This site on a glutaredoxin family protein from Bacilli posed a problem of mixed chemistry: its leucines lay among charged and polar residues, so a binder had to cover nonpolar surface without burying polar groups unpaired.

Target sequence: MKVLFYTKDHCSLCDDAMAFLYMLERDFHFDIEERDIYTNDTWLAEYQLRIPVVEVNGEQLDCEGMSYEALADLLKRAAHE

Starting antibody Fv: VH: QVQLVQSGAEVKKPGSSVKVSCKASGYTFSKSSISWVRQAPGQGLEWIGGIILLRGTTNYNAKFQGRVTITVDKSTTTAYMELSSLRSEDTAVYFCARSESLNDDGGLDVWGQGTTVTVSS VL: DIQMTQSPSSLSASVGDRVTITCKASQSISKELAWYQQKPGKAPKFLIYAASFLASGVPDRFSGSGSGTDFTLTISSLQPEDFATYFCQQYYSTPYTFGQGTKLEIK

This is the structural model for those sequences.
């Protein structure tokens, strides 16, 4: 499965989310596509106040909901589709 | 009516401390960051540090590390900046400012009115 | 620390002029740059974020451009109320440094 990761450089909350994804690779098979929002004006307009954002199969988890457990639940739901 | 209202002007002696308050209203306090910026007379703007409300994480300009503490009281939606071991070169107007980013970055879209701190013997 | 250098330090212009102020970063900051307007005795006013996005309520005579290290603020037709000092700020990495300011005087 493909995991979209909306992020930027020098973002401590983004670094935490990436660390969660790396730990979850032990339990789930996925490829991470990093999307630096400052390289695309559409992403910047949508995500600048919300990063980090993880998206799998159209379902998003943003900065407010970001945790290891929330990411694990998202990946678990996506694996059953 | 998003507002940041700061405490009043202070006159301090060298070696003392000052604690400036910044009362936020008109928005969800926890979904923001607060930065502190100062401006010495006739000078430019200097970022002191900030706090990410979602995590309670503080970041400080290394120039002030060890002398500055940024805290919040969520029950009163008030941020504080305390600067210790004051020197005459700390004489400035101190601003608090908000970013809607849930990180400590982003543009500072709302500013307090400023608090003048004068350090003199 | 990332140094932000503005040019010019001051300028005088007439109402109706096109004014350009530049801001140069000592290293790439992508587009993580804001512009502020400050009038004497007042707090800075938010003008532009992400190098080119206008803040709410800012007149469309203001525009910003740039990426990497070189950025510009442009006022397309200067108005009397635009007399102020303008600051850029990077928010790419801490400390989030400001430029030294550009004082714009109306002739």
């Amino acid at each position: 499965m493909k995991v979209l990761f909306y992020t930027k450089d020098h973002c401590s909350l983004c670094d935490d989310a990436m660390a969660f994804l790396y730990m979850l690779e032990r339990d789930f098979h996925f490829d991470i596509e990093e999307r630096d929002i400052y390289t695309n004006d559409t992403w910047l307009a949508e995500y600048q106040l919300r990063i980090p954002v993880v998206e799998v199969n159209g379902e998003q988890l943003d900065c407010e909901g970001m945790s290891y457990e929330a990411l694990a639940d998202l990946l678990k739901r996506a694996a059953h589709e | 009516q998003v507002q940041l209202v700061q405490s009043g002007a202070e006159v301090k002696k060298p070696g003392s401390s000052v604690k400036v308050s910044c009362k936020a209203s008109g928005y969800t306090f926890s979904k923001s960051s607060i930065s502190w910026v100062r401006q010495a007379p006739g000078q430019g703007l200097e970022w002191i540090g900030g706090i990410i409300l979602l995590r309670g994480t503080t970041n400080y300009n290394a120039k002030f590390q060890g002398r500055v503490t940024i805290t919040v009281d969520k029950s009163t939606t008030t941020a504080y900046m305390e600067l210790s071991s004051l020197r005459s070169e700390d004489t400035a107007v101190y601003f608090c400012a908000r970013s809607e980013s849930l990180n400590d970055d982003g543009g500072l879209d709302v500013w307090g009115q400023g608090t003048t701190v004068t350090v003199s013997s | 620390d990332i140094q932000m250098t503005q040019s010019p330090s001051s300028l005088s212009a007439s109402v109706g002029d096109r004014v350009t102020i530049t801001c140069k970063a000592s290293q790439s900051i992508s587009k993580e740059l804001a512009w502020y307007q400050q009038k004497p005795g007042k707090a800075p006013k938010f003008l532009i974020y992400a190098a080119s996005f206008l803040a709410s309520g800012v007149p469309d005579r203001f525009s910003g451009s740039g990426s990497g290290t070189d950025f510009t603020l442009t006022i397309s037709s200067l108005q009397p109320e635009d007399f102020a000092t303008y600051f850029c700020q990077q928010y790419y990495s801490t400390p989030y440094t400001f430029g030294q300011g550009t004082k714009l005087e109306i002739k």

The prefixes H: and L: mark the binder's heavy and light chains, each numbered sequentially; target residues carry no prefix. Initially, the heavy chain lay against Leu13, Leu49, Cys63 and Glu64, the light chain covered Asp9, His10 and residues from Tyr38 to Gln48, and both formed salt bridges with Lys8. Each design was built on, and compared with, the best so far, called the working design. All structures and effects on binding were computed, not measured.

## Design 1

H:N103S+L:S30Y was predicted to be a large setback. H:Asn103 in CDR-H3 had rested against Leu13, while L:Ser30 in CDR-L1 had only grazed Tyr38. The mutant could not be placed reliably on the target, leaving the cause unresolved.

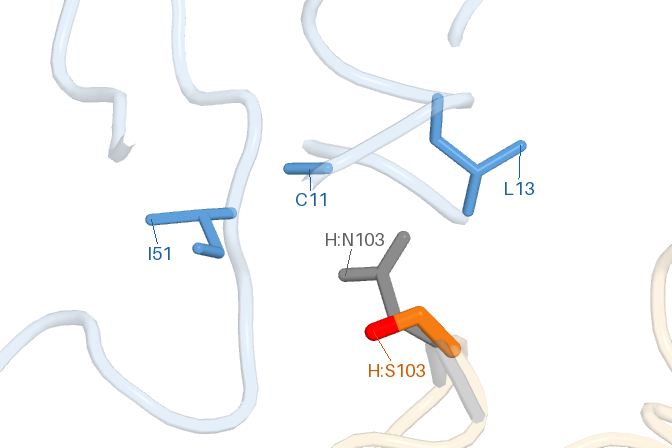
H:N103S is shown near Cys11, Leu13 and Ile51, with the old side chain gray, the new one orange and target residues blue. The close-ups each come from a single predicted structure, whose polar contacts are dashed; only those that persist from model to model count as bonds in the text.

## Design 2

For H:E100F, the computed effect on binding was favorable, and the mutation was carried forward. Both side chains at this CDR-H3 position contacted Leu49, but a phenyl ring probably suited that leucine better than a carboxylate, which is costly to strip of water. Elsewhere, H:Leu54 gained contact with Leu13 and H:Arg55 with Ser12. The H:Lys31–Glu64 salt bridge, L:Ala50–Leu44 contact and L:Tyr92–Asp9 hydrogen bond were lost.

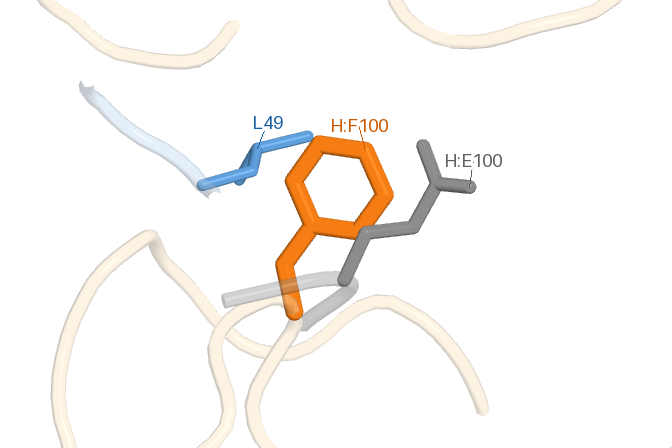
H:E100F is shown beside Leu49.

## Design 3

With H:L54Y+L:F53Y, binding was expected to be far looser than in the working design. H:Leu54 in CDR-H2 had covered Leu13, and L:Phe53 in CDR-L2 had covered Leu44 and Ala45. Added bulk or hydroxyl groups may have fitted these nonpolar patches poorly, but no dependable model of the complex emerged to check this.

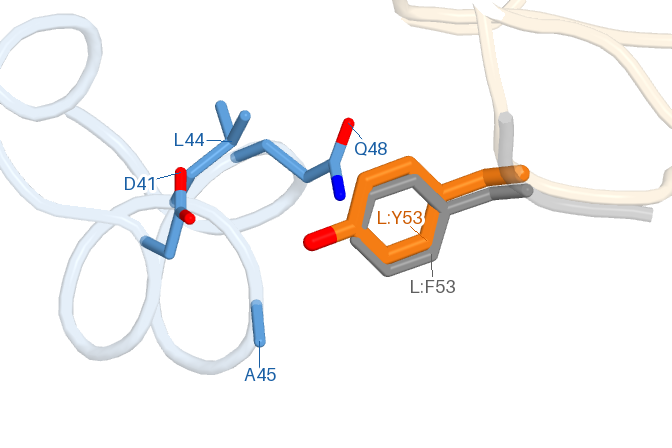
L:F53Y is shown with Asp41, Leu44, Ala45 and Gln48.

## Design 4

L:Y49N+L:F53W was modelled as a setback. The framework residue L:Tyr49 had packed against Gln48, whereas asparagine hydrogen-bonded to it. L:Trp53 kept the Ala45 contact but exchanged Leu44 for Gln48, and H:Ile52 reached Leu13. The new interactions may not have repaid the lost aromatic packing, although neither mutation was tested alone.

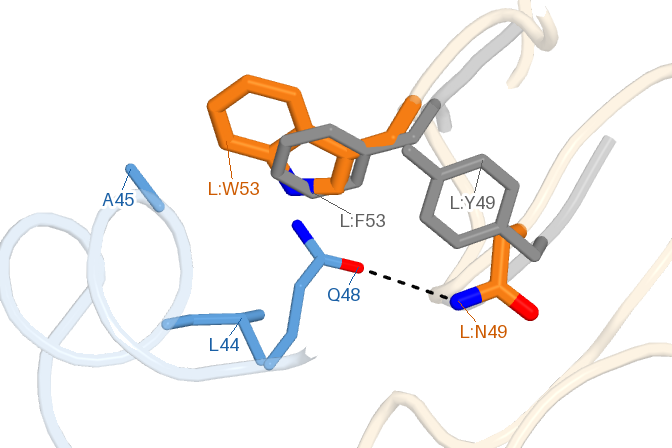
L:Y49N+L:F53W is shown with Leu44, Ala45 and Gln48.

## Design 5

H:L102R+H:G106V had a favorable predicted effect on binding, and both CDR-H3 mutations entered the working design. H:Arg102 preserved leucine's contacts with Cys63 and Glu64 and added a salt bridge to Glu64. H:Val106 packed against Leu49, where glycine had made no lasting target contact. Charge pairing, added nonpolar burial or both could have explained the gain.

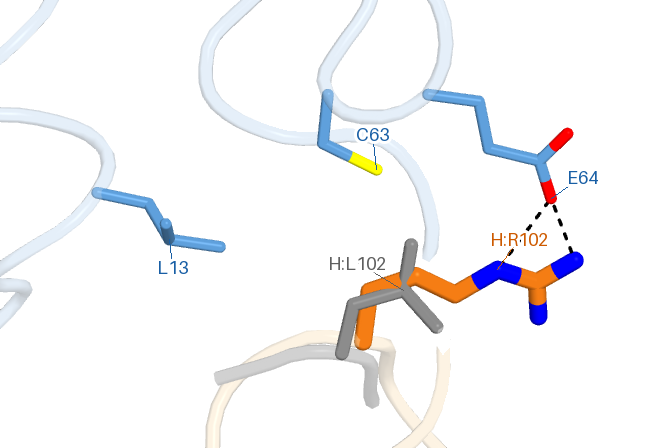
H:L102R is shown near Leu13, Cys63 and Glu64.

## Design 6

The H:L54K binder was predicted to hold the target more loosely than the working design. Lysine still touched Leu13 and added hydrogen bonds to the backbone of Cys63 and Met66. Placing a charge beside a leucine may have cost more than those bonds returned.

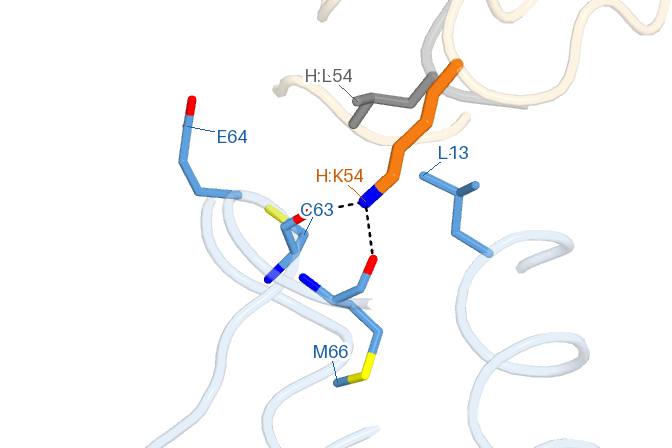
H:L54K is shown with Leu13, Cys63, Glu64 and Met66.

## Design 7

H:S101R+L:S30L was computed to be a major setback. In CDR-H3, H:Arg101 retained serine's contact with Leu49 but brought a positive charge close to Lys8, a plausible source of repulsion. L:Leu30 lost serine's faint contact with Tyr38. The H:Val106–Leu49 and L:Ser93–His10 contacts also disappeared, although L:Glu32 gained a hydrogen bond to Tyr38.

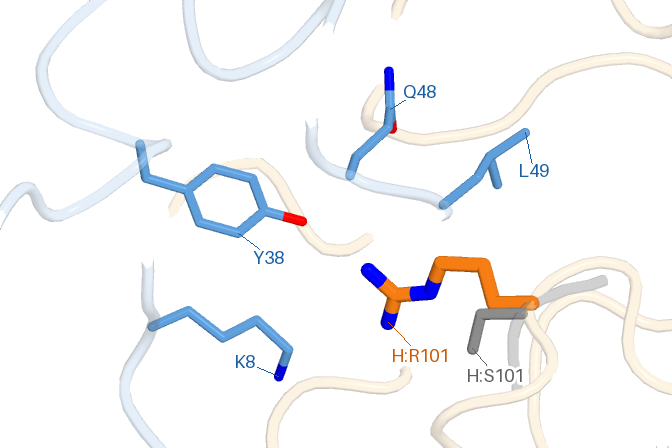
H:S101R is shown among Lys8, Tyr38, Gln48 and Leu49.

## Design 8

For H:R55D+L:S93I, the modelled effect on binding was strongly favorable, and both mutations were kept. H:Arg55 in CDR-H2 had lain across Ser12, Leu13 and Asp16, forming a salt bridge with the last. The shorter aspartate still touched Leu13 and hydrogen-bonded to Ser12, as H:Thr57 now did too. In CDR-L3, L:Ile93 contacted His10 as serine had, but offered more nonpolar surface. The Ser12 bonds, the isoleucine or both apparently outweighed exchanging a salt bridge for a like charge near Asp16.

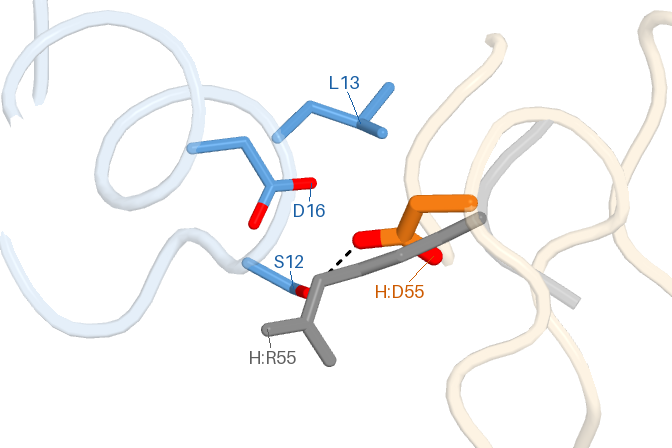
H:R55D is shown with Ser12, Leu13 and Asp16.

## Design 9

With L:A50V, predicted binding was weaker than in the working design. Alanine at this CDR-L2 position had only brushed Leu44 and Gln48; valine packed against Leu44, while H:Asp105 lost its packing against Lys8. These contacts did not clearly explain the result.

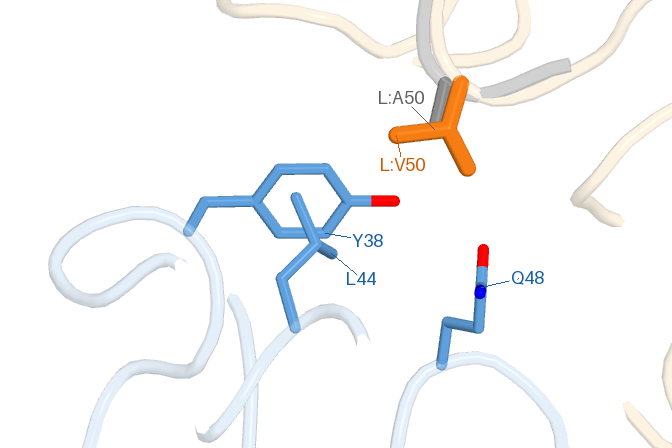
L:A50V is shown near Tyr38, Leu44 and Gln48.

## Design 10

H:N103L was expected to be a step backward. Asparagine had both touched Leu13 and hydrogen-bonded to the backbone of Leu13 and Ile51. Leucine contacted both residues but could not form those bonds, probably leaving backbone groups covered without partners. The H:Ile52–Leu13 contact and H:Thr57–Ser12 hydrogen bond were also lost.

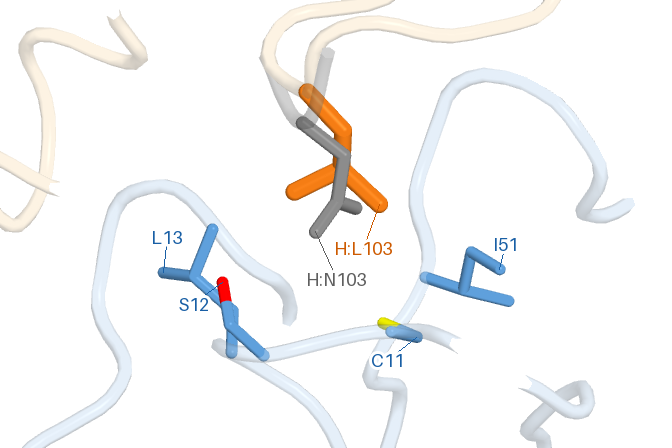
H:N103L is shown with Cys11, Ser12, Leu13 and Ile51.

## Design 11

H:K31N+L:K31W had a strongly unfavorable computed effect on binding. In CDR-H1, asparagine scarcely reached Glu64, against which lysine had packed. In CDR-L1, tryptophan kept the Tyr38 contact but gave up the salt bridge to Asp41. H:Asp105 lost packing against Lys8, and L:Glu32 gained a hydrogen bond to Tyr38. Removing positive charges beside two acidic residues was a plausible cause.

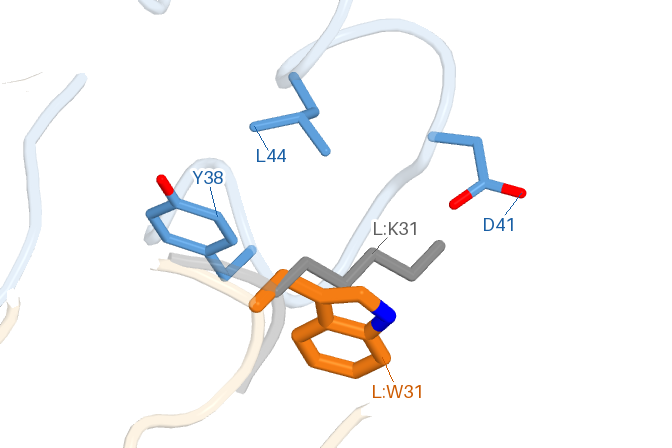
L:K31W is shown beside Tyr38, Asp41 and Leu44.

## Design 12

The H:R102L+H:D105N binder was modelled as looser than the working design. H:Leu102 still contacted Cys63 and Glu64, and H:Asn105, also in CDR-H3, still contacted Lys8, but the salt bridges to Glu64 and Lys8 were gone. This suggested that charge mattered at one or both positions.

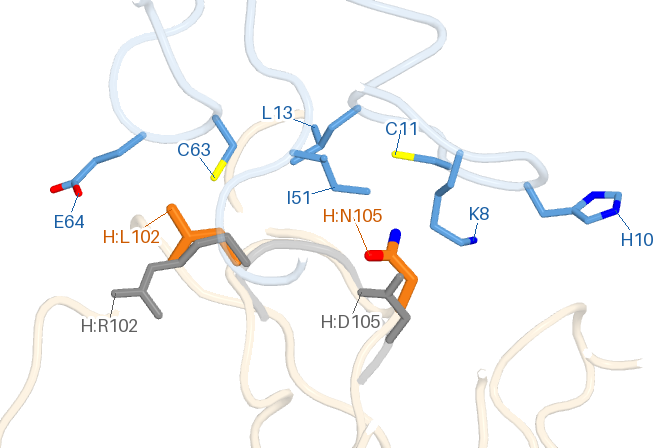
H:R102L+H:D105N is shown with target residues including Lys8, Cys63 and Glu64.

## Design 13

H:F100L was predicted to make little difference, and phenylalanine was retained. Leucine also packed against Leu49, suggesting that nonpolar character mattered more than aromaticity. H:Asp105 lost its packing against Lys8 here too, without evident net cost.

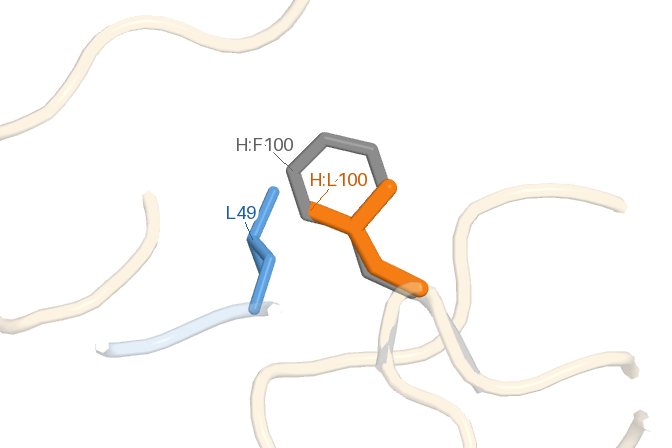
H:F100L is shown next to Leu49.

## Design 14

For H:F100Y+L:S30G, the expected effect on binding was unfavorable. Tyrosine maintained the Leu49 contact, glycine lost the marginal one with Tyr38, and H:Asp105 again ceased packing against Lys8. A hydroxyl near leucine or a more flexible CDR-L1 could have been responsible; the contacts did not settle it.

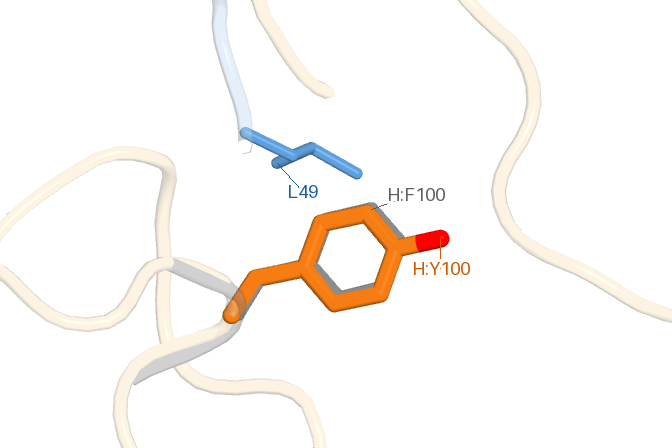
H:F100Y is shown with Leu49.

## Design 15

With H:T57Q+L:E32Y, computed binding was much weaker than in the working design. In CDR-H2, glutamine lost threonine's hydrogen bond to Ser12 and hardly reached that residue. In CDR-L1, tyrosine kept the Tyr38 contact and bonded to the Asp9 backbone, but forfeited glutamate's salt bridge and packing with Lys8. Elsewhere, L:Ala50 met Leu44 and L:Tyr91 hydrogen-bonded to Tyr38, while H:Asp105–Lys8 and H:Val106–Leu49 packing disappeared. The losses at Ser12 and Lys8 probably outweighed the additions.

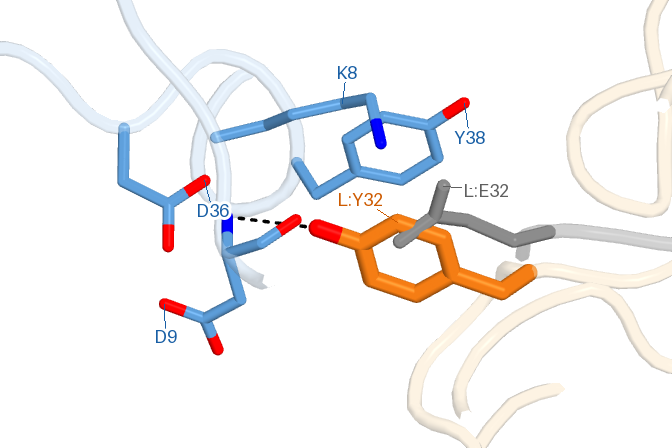
L:E32Y is shown among Lys8, Asp9, Asp36 and Tyr38.

## Final design and site preferences

Design 8, carrying H:R55D+H:E100F+H:L102R+H:G106V+L:S93I, was the best overall. It was predicted to bind far better than the starting Fv, and its interface was modelled with confidence.

Final sequences: VH: QVQLVQSGAEVKKPGSSVKVSCKASGYTFSKSSISWVRQAPGQGLEWIGGIILLDGTTNYNAKFQGRVTITVDKSTTTAYMELSSLRSEDTAVYFCARSFSRNDDVGLDVWGQGTTVTVSS VL: DIQMTQSPSSLSASVGDRVTITCKASQSISKELAWYQQKPGKAPKFLIYAASFLASGVPDRFSGSGSGTDFTLTISSLQPEDFATYFCQQYYITPYTFGQGTKLEIK

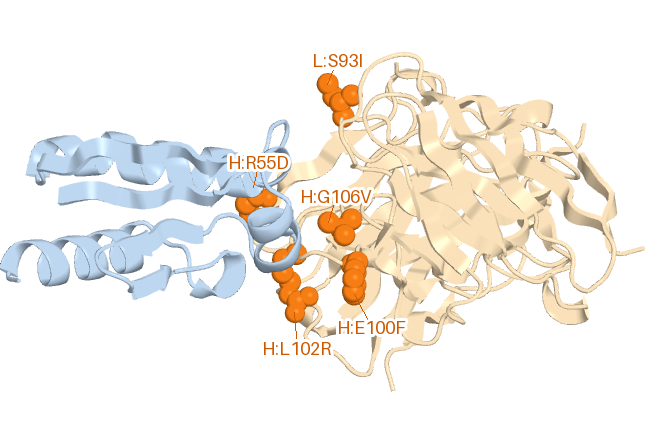
The final complex is shown with the target pale blue, the binder pale orange and side chains that differ from the start as orange spheres.

The predictions favored nonpolar side chains over the target's leucines: phenylalanine or leucine at H:100 and H:Val106 against Leu49, H:Ile52 and H:Leu54 against Leu13, and L:Phe53 against Leu44 and Ala45. L:Tyr49 covered Gln48, while L:Tyr92 and L:Ile93 covered His10. Short polar residues were favored where hydrogen bonds were available, with H:Asp55 and H:Thr57 at Ser12 and H:Asn103 at the Leu13 and Ile51 backbone. Complementary charges completed the interface: H:Arg102 for Glu64, L:Lys31 for Asp41, and H:Asp105 and L:Glu32 for Lys8. Many of these assignments rested on paired mutations or on modelled contacts alone.

The predictions disfavored lysine at H:54, glutamate at H:100, leucine at H:103 and valine at L:50, along with designs that put a positive charge near Lys8 or removed the charged partners of Lys8, Asp41 or Glu64. An added hydrogen bond or contact did not by itself ensure better predicted binding.